# Tuning a minibinder against a bacterial ACT domain-containing protein

The target was an ACT domain-containing protein from bacteria, with this sequence: MHAFHIHYRNTQGTLMRILTAVSRRGLEIHYLRALSSGSEHRADILLEVNPKQIGQLCRDWHAIVDVTDVRVGSPTPEMLGAAAGFGGPHPPASAGASGRSATAAMA

The starting minibinder: NSSLLDDILVITLRRDPDGSLILEVEFKDGSIYQLKYDPKNGKRRKLFPIKRPDSADFKKNEEVVEELFKQFLKLFDKRLKR

Predicted starting complex, target first:
């Protein structure tokens, strides 16, 4: 499993072009998350690929005009949890977790 | 650019262990929808609002989620014998 983090600008169809590169190579997406922040976008994709396929995908993605960055890495625990089920586990606010997040939410 | 993306904050697509596709969409207005597609049970799909702020444009948001799912299905149903 490899995690791909693709940054792109907000243009029509760019996300679909990113996904088309995956589909065209017959790859199955285990997980996709696409986020927007203003005009900046990020797609996080979890794929089972070999080193040759990684190179091919990265080349295809970099050829897309509005793609600004492509990174490859190991899957995060969040991605693996989300791929195993809907939304993955999310811990509730907890008093035992040093209380930092729960205390901030209560303030 | 794309009108589908203009109102969307987060898109998540994944598979359940039973082979179902799960599309979740969070809109900028705070609404969240989940579409579940079961390819083995009559190719049934069910759209669920998970979070519904006041009676804002639910019909429009549901249409966006359905259209987005159609686009994803075109890309990946190819692998499952279109």
């Amino acid at each position: 499993m490899h995690a791909f983090h693709i940054h792109y600008r907000n243009t029509q169809g760019t996300l679909m072009r990113i996904l088309t590169a995956v589909s065209r190579r017959g790859l199955e997406i285990h997980y996709l998350r696409a986020l927007s922040s203003g005009s900046e976008h990020r797609a996080d994709i979890l794929l089972e690929v070999n080193p040759k396929q990684i190179g091919q995908l990265c080349r295809d993605w970099h050829a897309i005009v509005d793609v600004t960055d492509v990174r490859v890495g190991s899957p995060t625990p969040e991605m693996l949890g989300a791929a195993a089920g809907f939304g993955g586990p999310h811990p509730p606010a907890s008093a035992g977790a040093s209380g930092r997040s729960a205390t901030a939410a209560m303030a | 650019n794309s009108s589908l993306l203009d109102d969307i904050l987060v898109i998540t697509l994944r598979r359940d262990p039973d082979g179902s596709l799960i599309l979740e969409v969070e809109f900028k207005d705070g609404s969240i929808y989940q579409l579940k597609y079961d390819p083995k049970n009559g190719k049934r799909r069910k759209l669920f609002p998970i979070k519904r702020p006041d009676s804002a444009d639910f019909k429009k948001n549901e249409e966006v989620v359905e259209e987005l799912f159609k686009q994803f299905l075109k890309l990946f149903d190819k692998r499952l014998k279109r």

All structures and effects on binding described here came from computation, not from experiments.

## Step 1

The substitutions R15->L, Q71->D, F72->I and F76->P were predicted to diminish binding sharply. On the binder's first strand, L15 gave up arginine's salt bridge to target E28 but gained a backbone hydrogen bond to target H30. In the second helix, D71 still touched target M16, whereas I72 and P76 lost the phenylalanines' contacts with target L19, I29 and L32. Reduced hydrophobic coverage and a helix-distorting proline were plausible causes. The starting design remained the parent sequence.

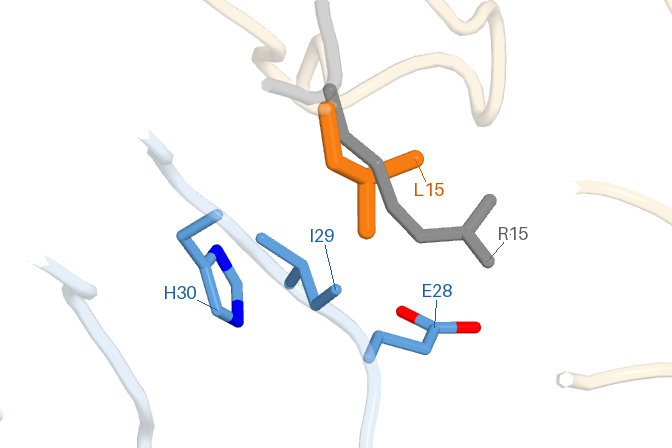
R15->L near target E28, I29 and H30, with the old side chain overlaid in gray, the new one in orange and target residues in blue. Only one of the repeated predictions is pictured each time, with dashes for its possible hydrogen bonds; the text follows the consensus of the predictions, so the two can differ.

## Step 2

With R14->I and F76->L, computed binding was essentially unchanged. Position 14, on the first strand, moved from target F86 to Y31 and A82. In the helix, L76 kept target I29 but no longer reached L19 or S23, suggesting that a smaller hydrophobic residue could suffice. Neither substitution was kept.

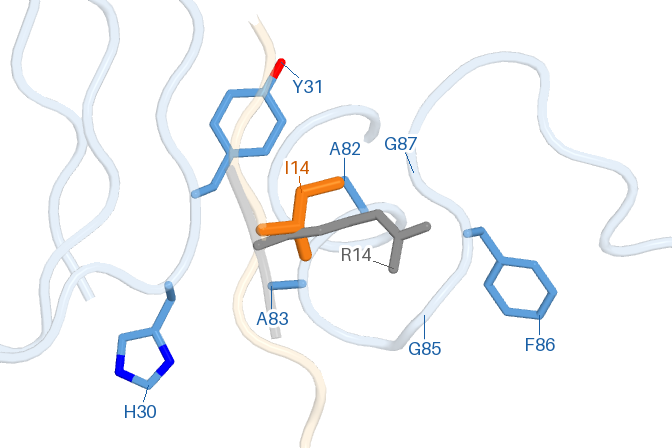
R14->I among target Y31, A82 and F86.

## Step 3

Together, N1->V, L13->I, R15->Y and Q34->F were predicted to be tolerated. On the first strand, I13 preserved leucine's backbone bond and side-chain contact with target L32, while Y15 dropped the salt bridge to target E28, hinting that it was dispensable. Binder F72 also slid from target M16 and L19 toward I29. Neither the terminal V1 nor F34, on the third strand, made lasting contact. The parent sequence stood.

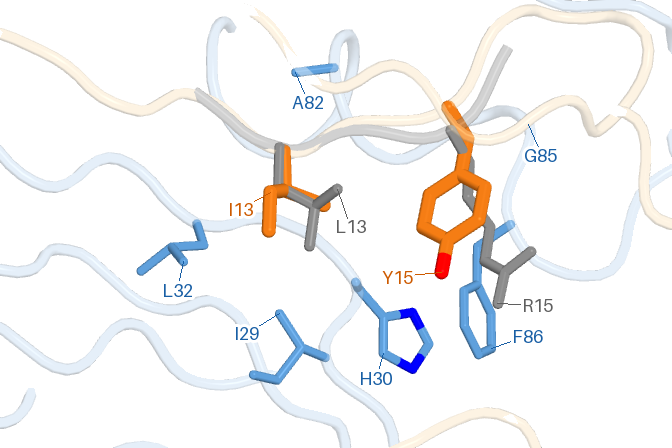
R15->Y and L13->I, with the old binder overlaid, near target I29, H30 and L32.

## Step 4

The variant carrying N1->T, S2->N, I8->Q and R79->Y was expected to be a weaker binder and was dropped. The N-terminal substitutions removed faint contacts around target Q12, and loop position 8 still only brushed target S36. In the second helix, Y79 hydrogen-bonded to the backbone of target G26, L27 and E28, where arginine had made no steady contact. However, the binder shifted and its L75 and F76 lost interactions with target S23, which may have outweighed that gain.

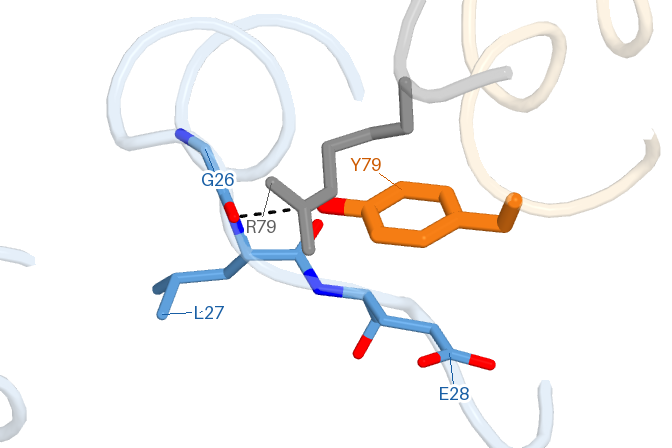
R79->Y, with the old binder overlaid, beside target G26, L27 and E28.

## Step 5

Computed binding fell steeply with D6->L, L13->Q, F72->Q and F76->Y, and the set was discarded. No reliable bound arrangement emerged, so the new contacts were unknown. In the parent sequence, strand residue L13 and helix residue F72 met at target L32, with F72 also covering target M16 and L19. Putting polar glutamines on this greasy surface was the likeliest problem, though nothing isolated it.

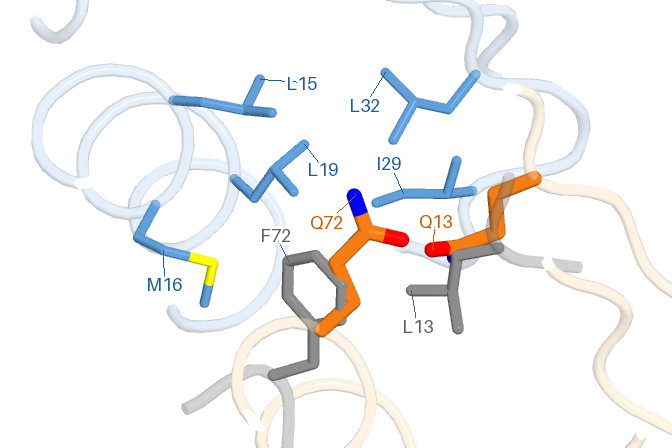
L13->Q and F72->Q with target M16, L19 and L32.

## Step 6

N1->T, D6->T, T12->Q and L13->V left predicted binding about level. Neither N-terminal threonine engaged the target. On the first strand, Q12 added a hydrogen bond to target Y31, and V13 retained the interactions with target L32, again suggesting room for different aliphatic residues. The binder shifted, gaining contact with target L35 and V22 while loosening at M16, L19 and A34. Nothing was carried forward.

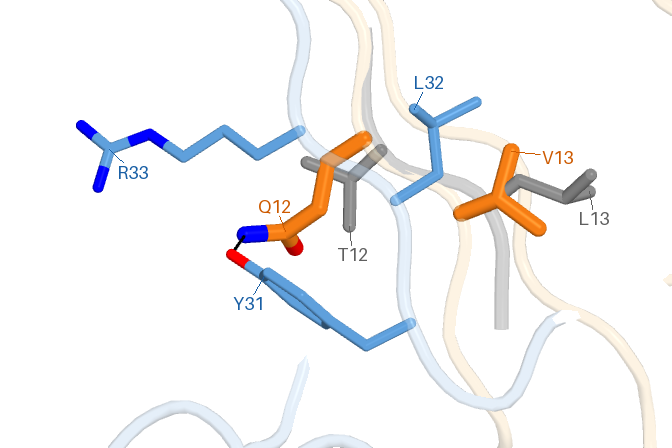
T12->Q and L13->V beside target Y31, L32 and R33.

## Step 7

S2->P, V10->E, D16->M and R79->Q were predicted to boost binding, and this variant became the parent sequence. On the first strand, V10 had only grazed target R33 and A34, whereas E10 formed a salt bridge with R33 and lay against L35. Further along, M16 rested on target G85, where aspartate had barely reached F86. The helix's Q79 hydrogen-bonded to the backbone of target S23, while P2 changed little near target Q12. Charge pairing at position 10 was an attractive explanation, but the credit belonged to the group.

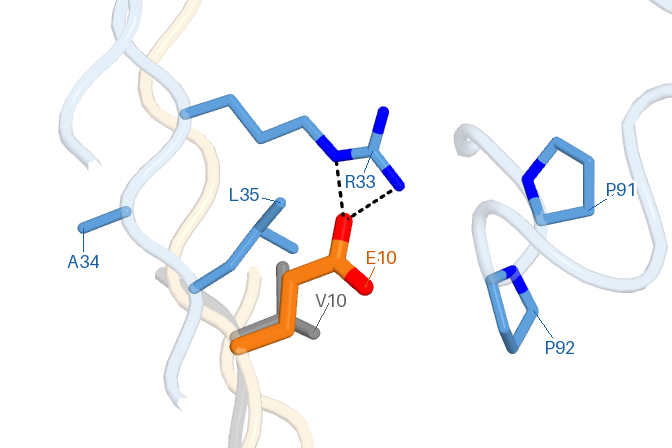
V10->E beside target R33, A34 and L35.

## Step 8

I8->L, E10->Q and R15->E were predicted to be damaging and were not adopted. In the loop, L8 lost a backbone hydrogen bond to target S36. On the strand, Q10 reduced the salt bridge with target R33 to a neutral hydrogen bond. E15 hydrogen-bonded to target H30 but put a negative charge beside target E28, formerly arginine's partner. Less favorable electrostatics probably contributed.

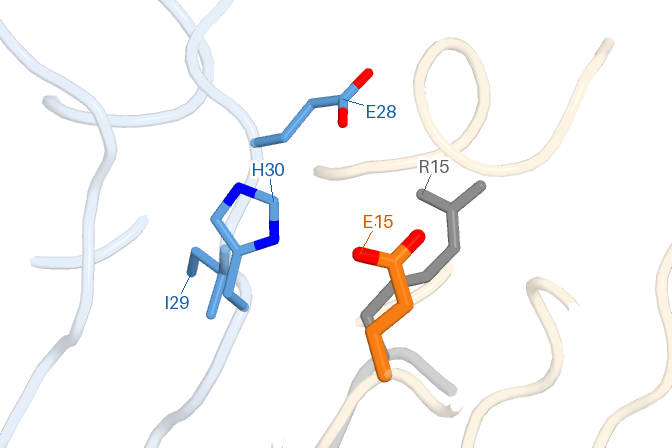
R15->E near target E28, I29 and H30.

## Step 9

Computed binding went up with R15->V and I50->L, and both entered the parent sequence. V15 surrendered the salt bridge to target E28, kept the backbone bond to H30 and settled against I29. Valine favors strands, which may have helped here. As the binder shifted, its Q79 switched hydrogen-bonding partners from the backbone of target S23 to that of I29. Position 50, on the fourth strand, had no steady contact before or after, though an indirect effect remained possible.

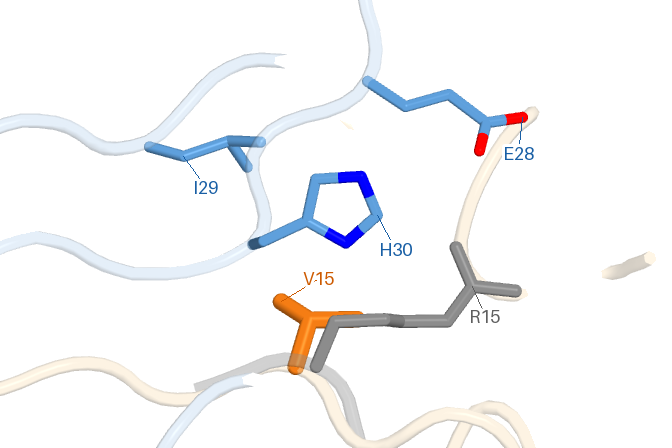
R15->V near target E28, I29 and H30.

## Step 10

The pair L4->Q and L9->Q was predicted to be neutral and was left behind. In the first helix, Q4 lost a marginal contact with target Q12. Q9 kept the first strand's backbone pairing with target S36 and added a side-chain hydrogen bond to that backbone, without evident benefit.

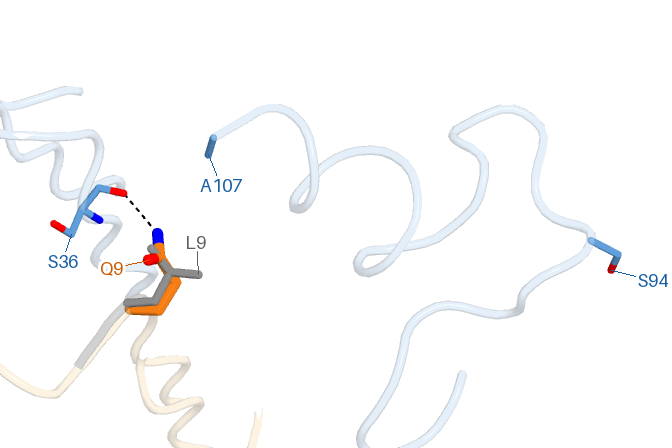
L9->Q near target S36.

## Step 11

The design with T12->I, K36->I and P49->L was expected to be a stronger binder and took over as the parent sequence. On the first strand, threonine had leaned on target Y31, while I12 contacted R33 and P89, where a nonpolar side chain could plausibly cover the arginine's stem and the proline ring. I36, on the third strand, made no steady contact, and L49, on the fourth, just grazed target T103. Either might still have helped the binder's sheet, since both new residues suit strands.

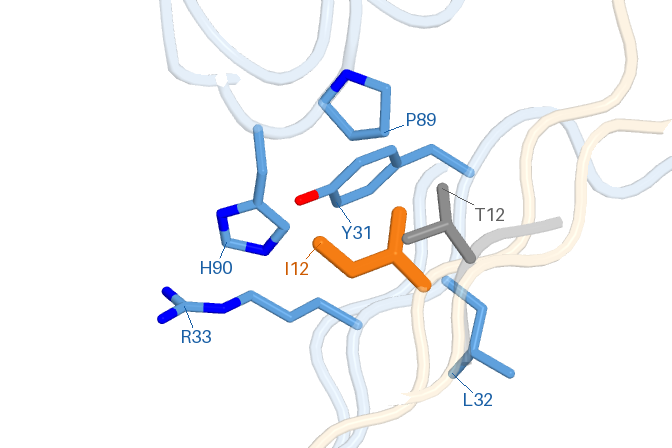
T12->I among target Y31, R33 and P89.

## Step 12

P17->W and L75->H were predicted to be severely damaging, so the parent sequence was retained. In the loop after the first strand, tryptophan barely reached target A84, against which proline had sat. In the second helix, H75 kept leucine's neighbors, target L19, T20 and S23, and added M16 and a hydrogen bond to T20. Yet the backbone bond to target S23 disappeared, and binder F76 lost touch with that serine too. A polar ring on this largely hydrophobic face, or the loss of proline's rigidity, could have been responsible.

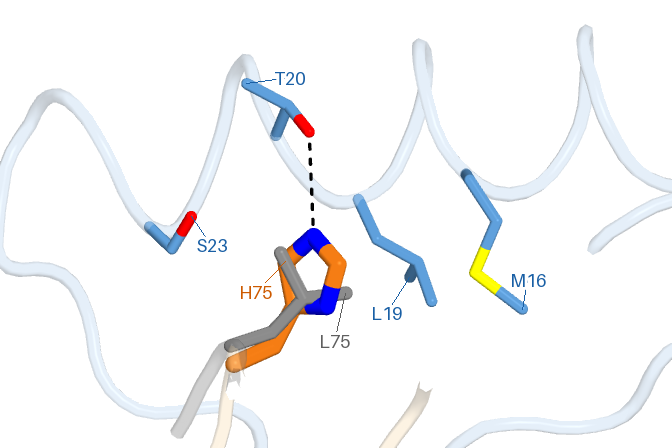
L75->H against target M16, L19, T20 and S23.

## Step 13

Computed binding hardly moved with S3->N and L9->Q, and neither was kept. In the first helix, serine had only skimmed target Q12, whereas N3 contacted it and hydrogen-bonded to target N10 and the T11 backbone. Q9 repeated its extra bond to target S36. These peripheral polar contacts may have merely replaced bonds to water.

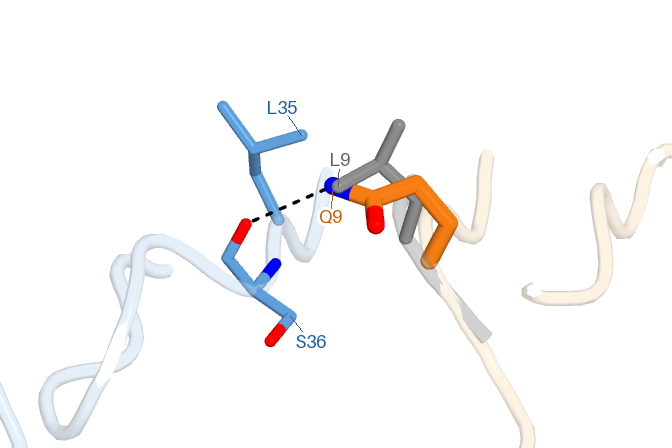
L9->Q beside target L35 and S36.

## Step 14

Y33->F and F48->Y were predicted to be tolerated, with no gain, and were not retained. These positions, on the third and fourth strands, had lacked steady contacts. F33 now touched target M106, and Y48 reached target G99 and T103. That C-terminal stretch, rich in glycine and alanine, was probably too flexible to offer much grip.

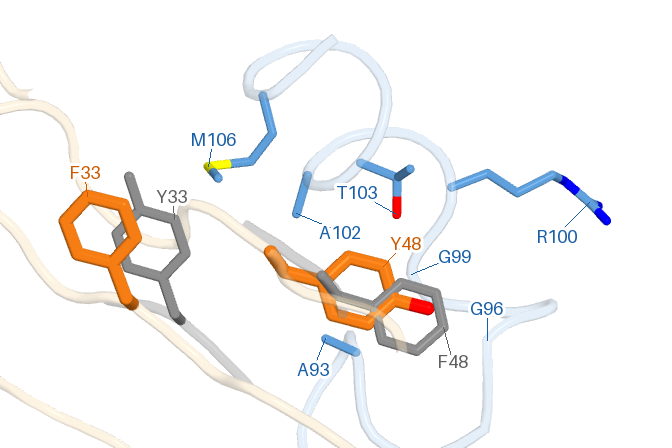
F48->Y and Y33->F near target G99, T103 and M106.

## Step 15

With I12->L, I36->D and Q79->Y, computed binding dropped heavily, leaving the parent sequence in place. L12 kept target R33 but exchanged P89 for Y31, and D36 brought a charge to the fringe of target P89 and H90. In the helix, Y79 touched only target G26, abandoning glutamine's contact with E28 and its hydrogen bond to the I29 backbone. Any of the three could have contributed.

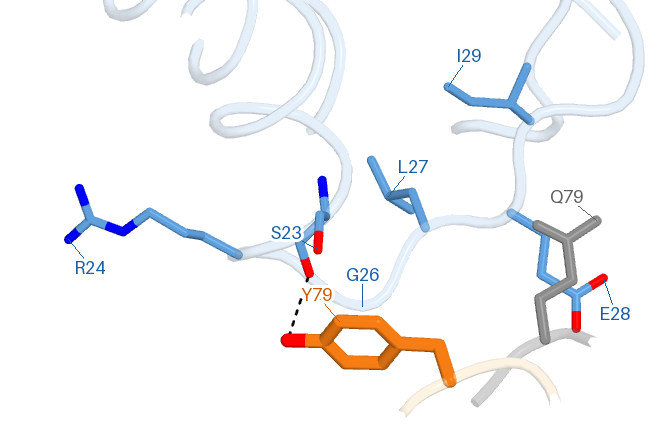
Q79->Y near target G26, E28 and I29.

## Step 16

I11->V and Q79->M were expected to give a much weaker binder and were rejected. V11 preserved the strand's backbone bond to target A34. M79 lay along target G26, L27 and E28, but its side chain could not replace glutamine's hydrogen bond to I29, and the binder shifted. Together with step 15, this pointed toward Q79 being important, although trimming residue 11 might also have mattered.

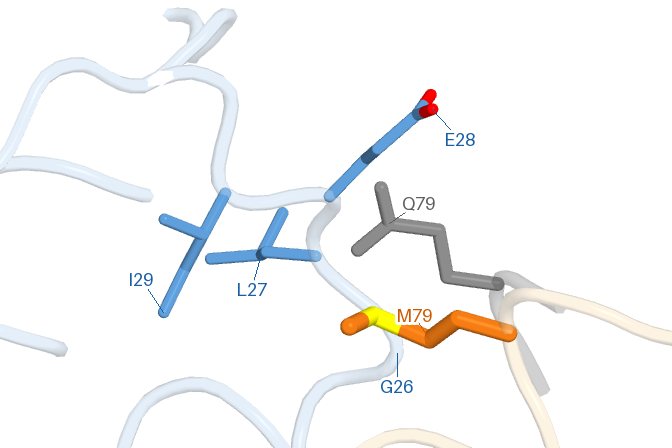
Q79->M beside target G26, L27, E28 and I29.

## Step 17

D6->G and K46->Y were predicted to diminish binding and were set aside. Neither position, in the first helix and fourth strand respectively, held steady contact before or after. Binder R14 even gained contact with target Y31, so the interface did not explain the decline.

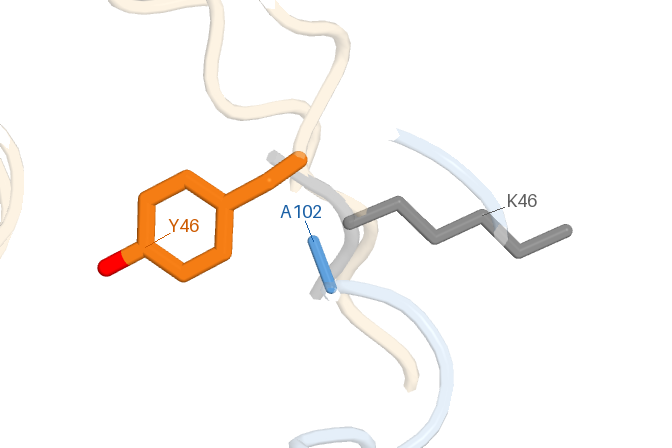
K46->Y, with the old binder overlaid, near target A102.

## What the predictions favored

The best design came from step 11 and combined the substitutions of steps 7, 9 and 11. It had a confidently modelled interface and was predicted to bind far more strongly than the start.

Its sequence was: NPSLLDDILEIILRVMPDGSLILEVEFKDGSIYQLIYDPKNGKRRKLFLLKRPDSADFKKNEEVVEELFKQFLKLFDKQLKR

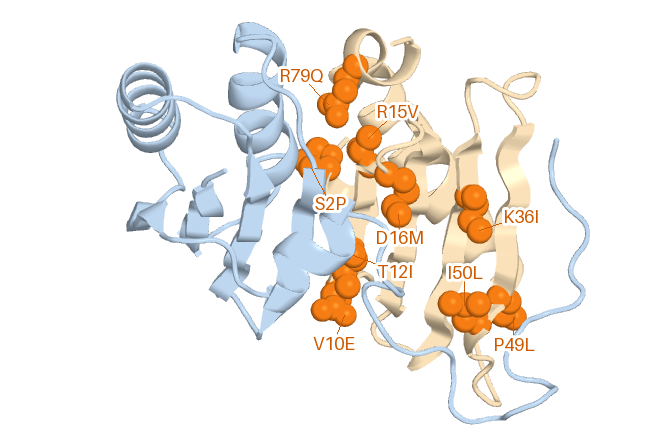
The final complex, with the target in pale blue, the binder in pale orange and side chains that differ from the start as orange spheres.

The predictions favored a binder that paired along the target's exposed strand, with the backbones of binder residues 9, 11, 13 and 15 bonded to target S36, A34, L32 and H30. The preferred side chains were glutamate at 10, facing target R33, isoleucine at 12, against R33 and P89, an aliphatic residue at 13, over L32, and valine at 15. Binder R14, M16 and P17 met the target's A82 to G87 stretch.

In the second helix, the predictions favored hydrophobic F72, L75 and F76 over target M16, L19, T20, S23 and I29, with Q79 hydrogen-bonded to the I29 backbone. The binder's terminal R82 paired with target E28.

Because substitutions always came in groups, each preference remained an inference. The features that accompanied weaker predicted binding, and seemed best avoided, were polar residues at 13, 72 or 75, proline at 76, a negative charge at 15, and loss of E10 or Q79. Extra contacts near target Q12 or the target's C-terminal tail brought no computed benefit.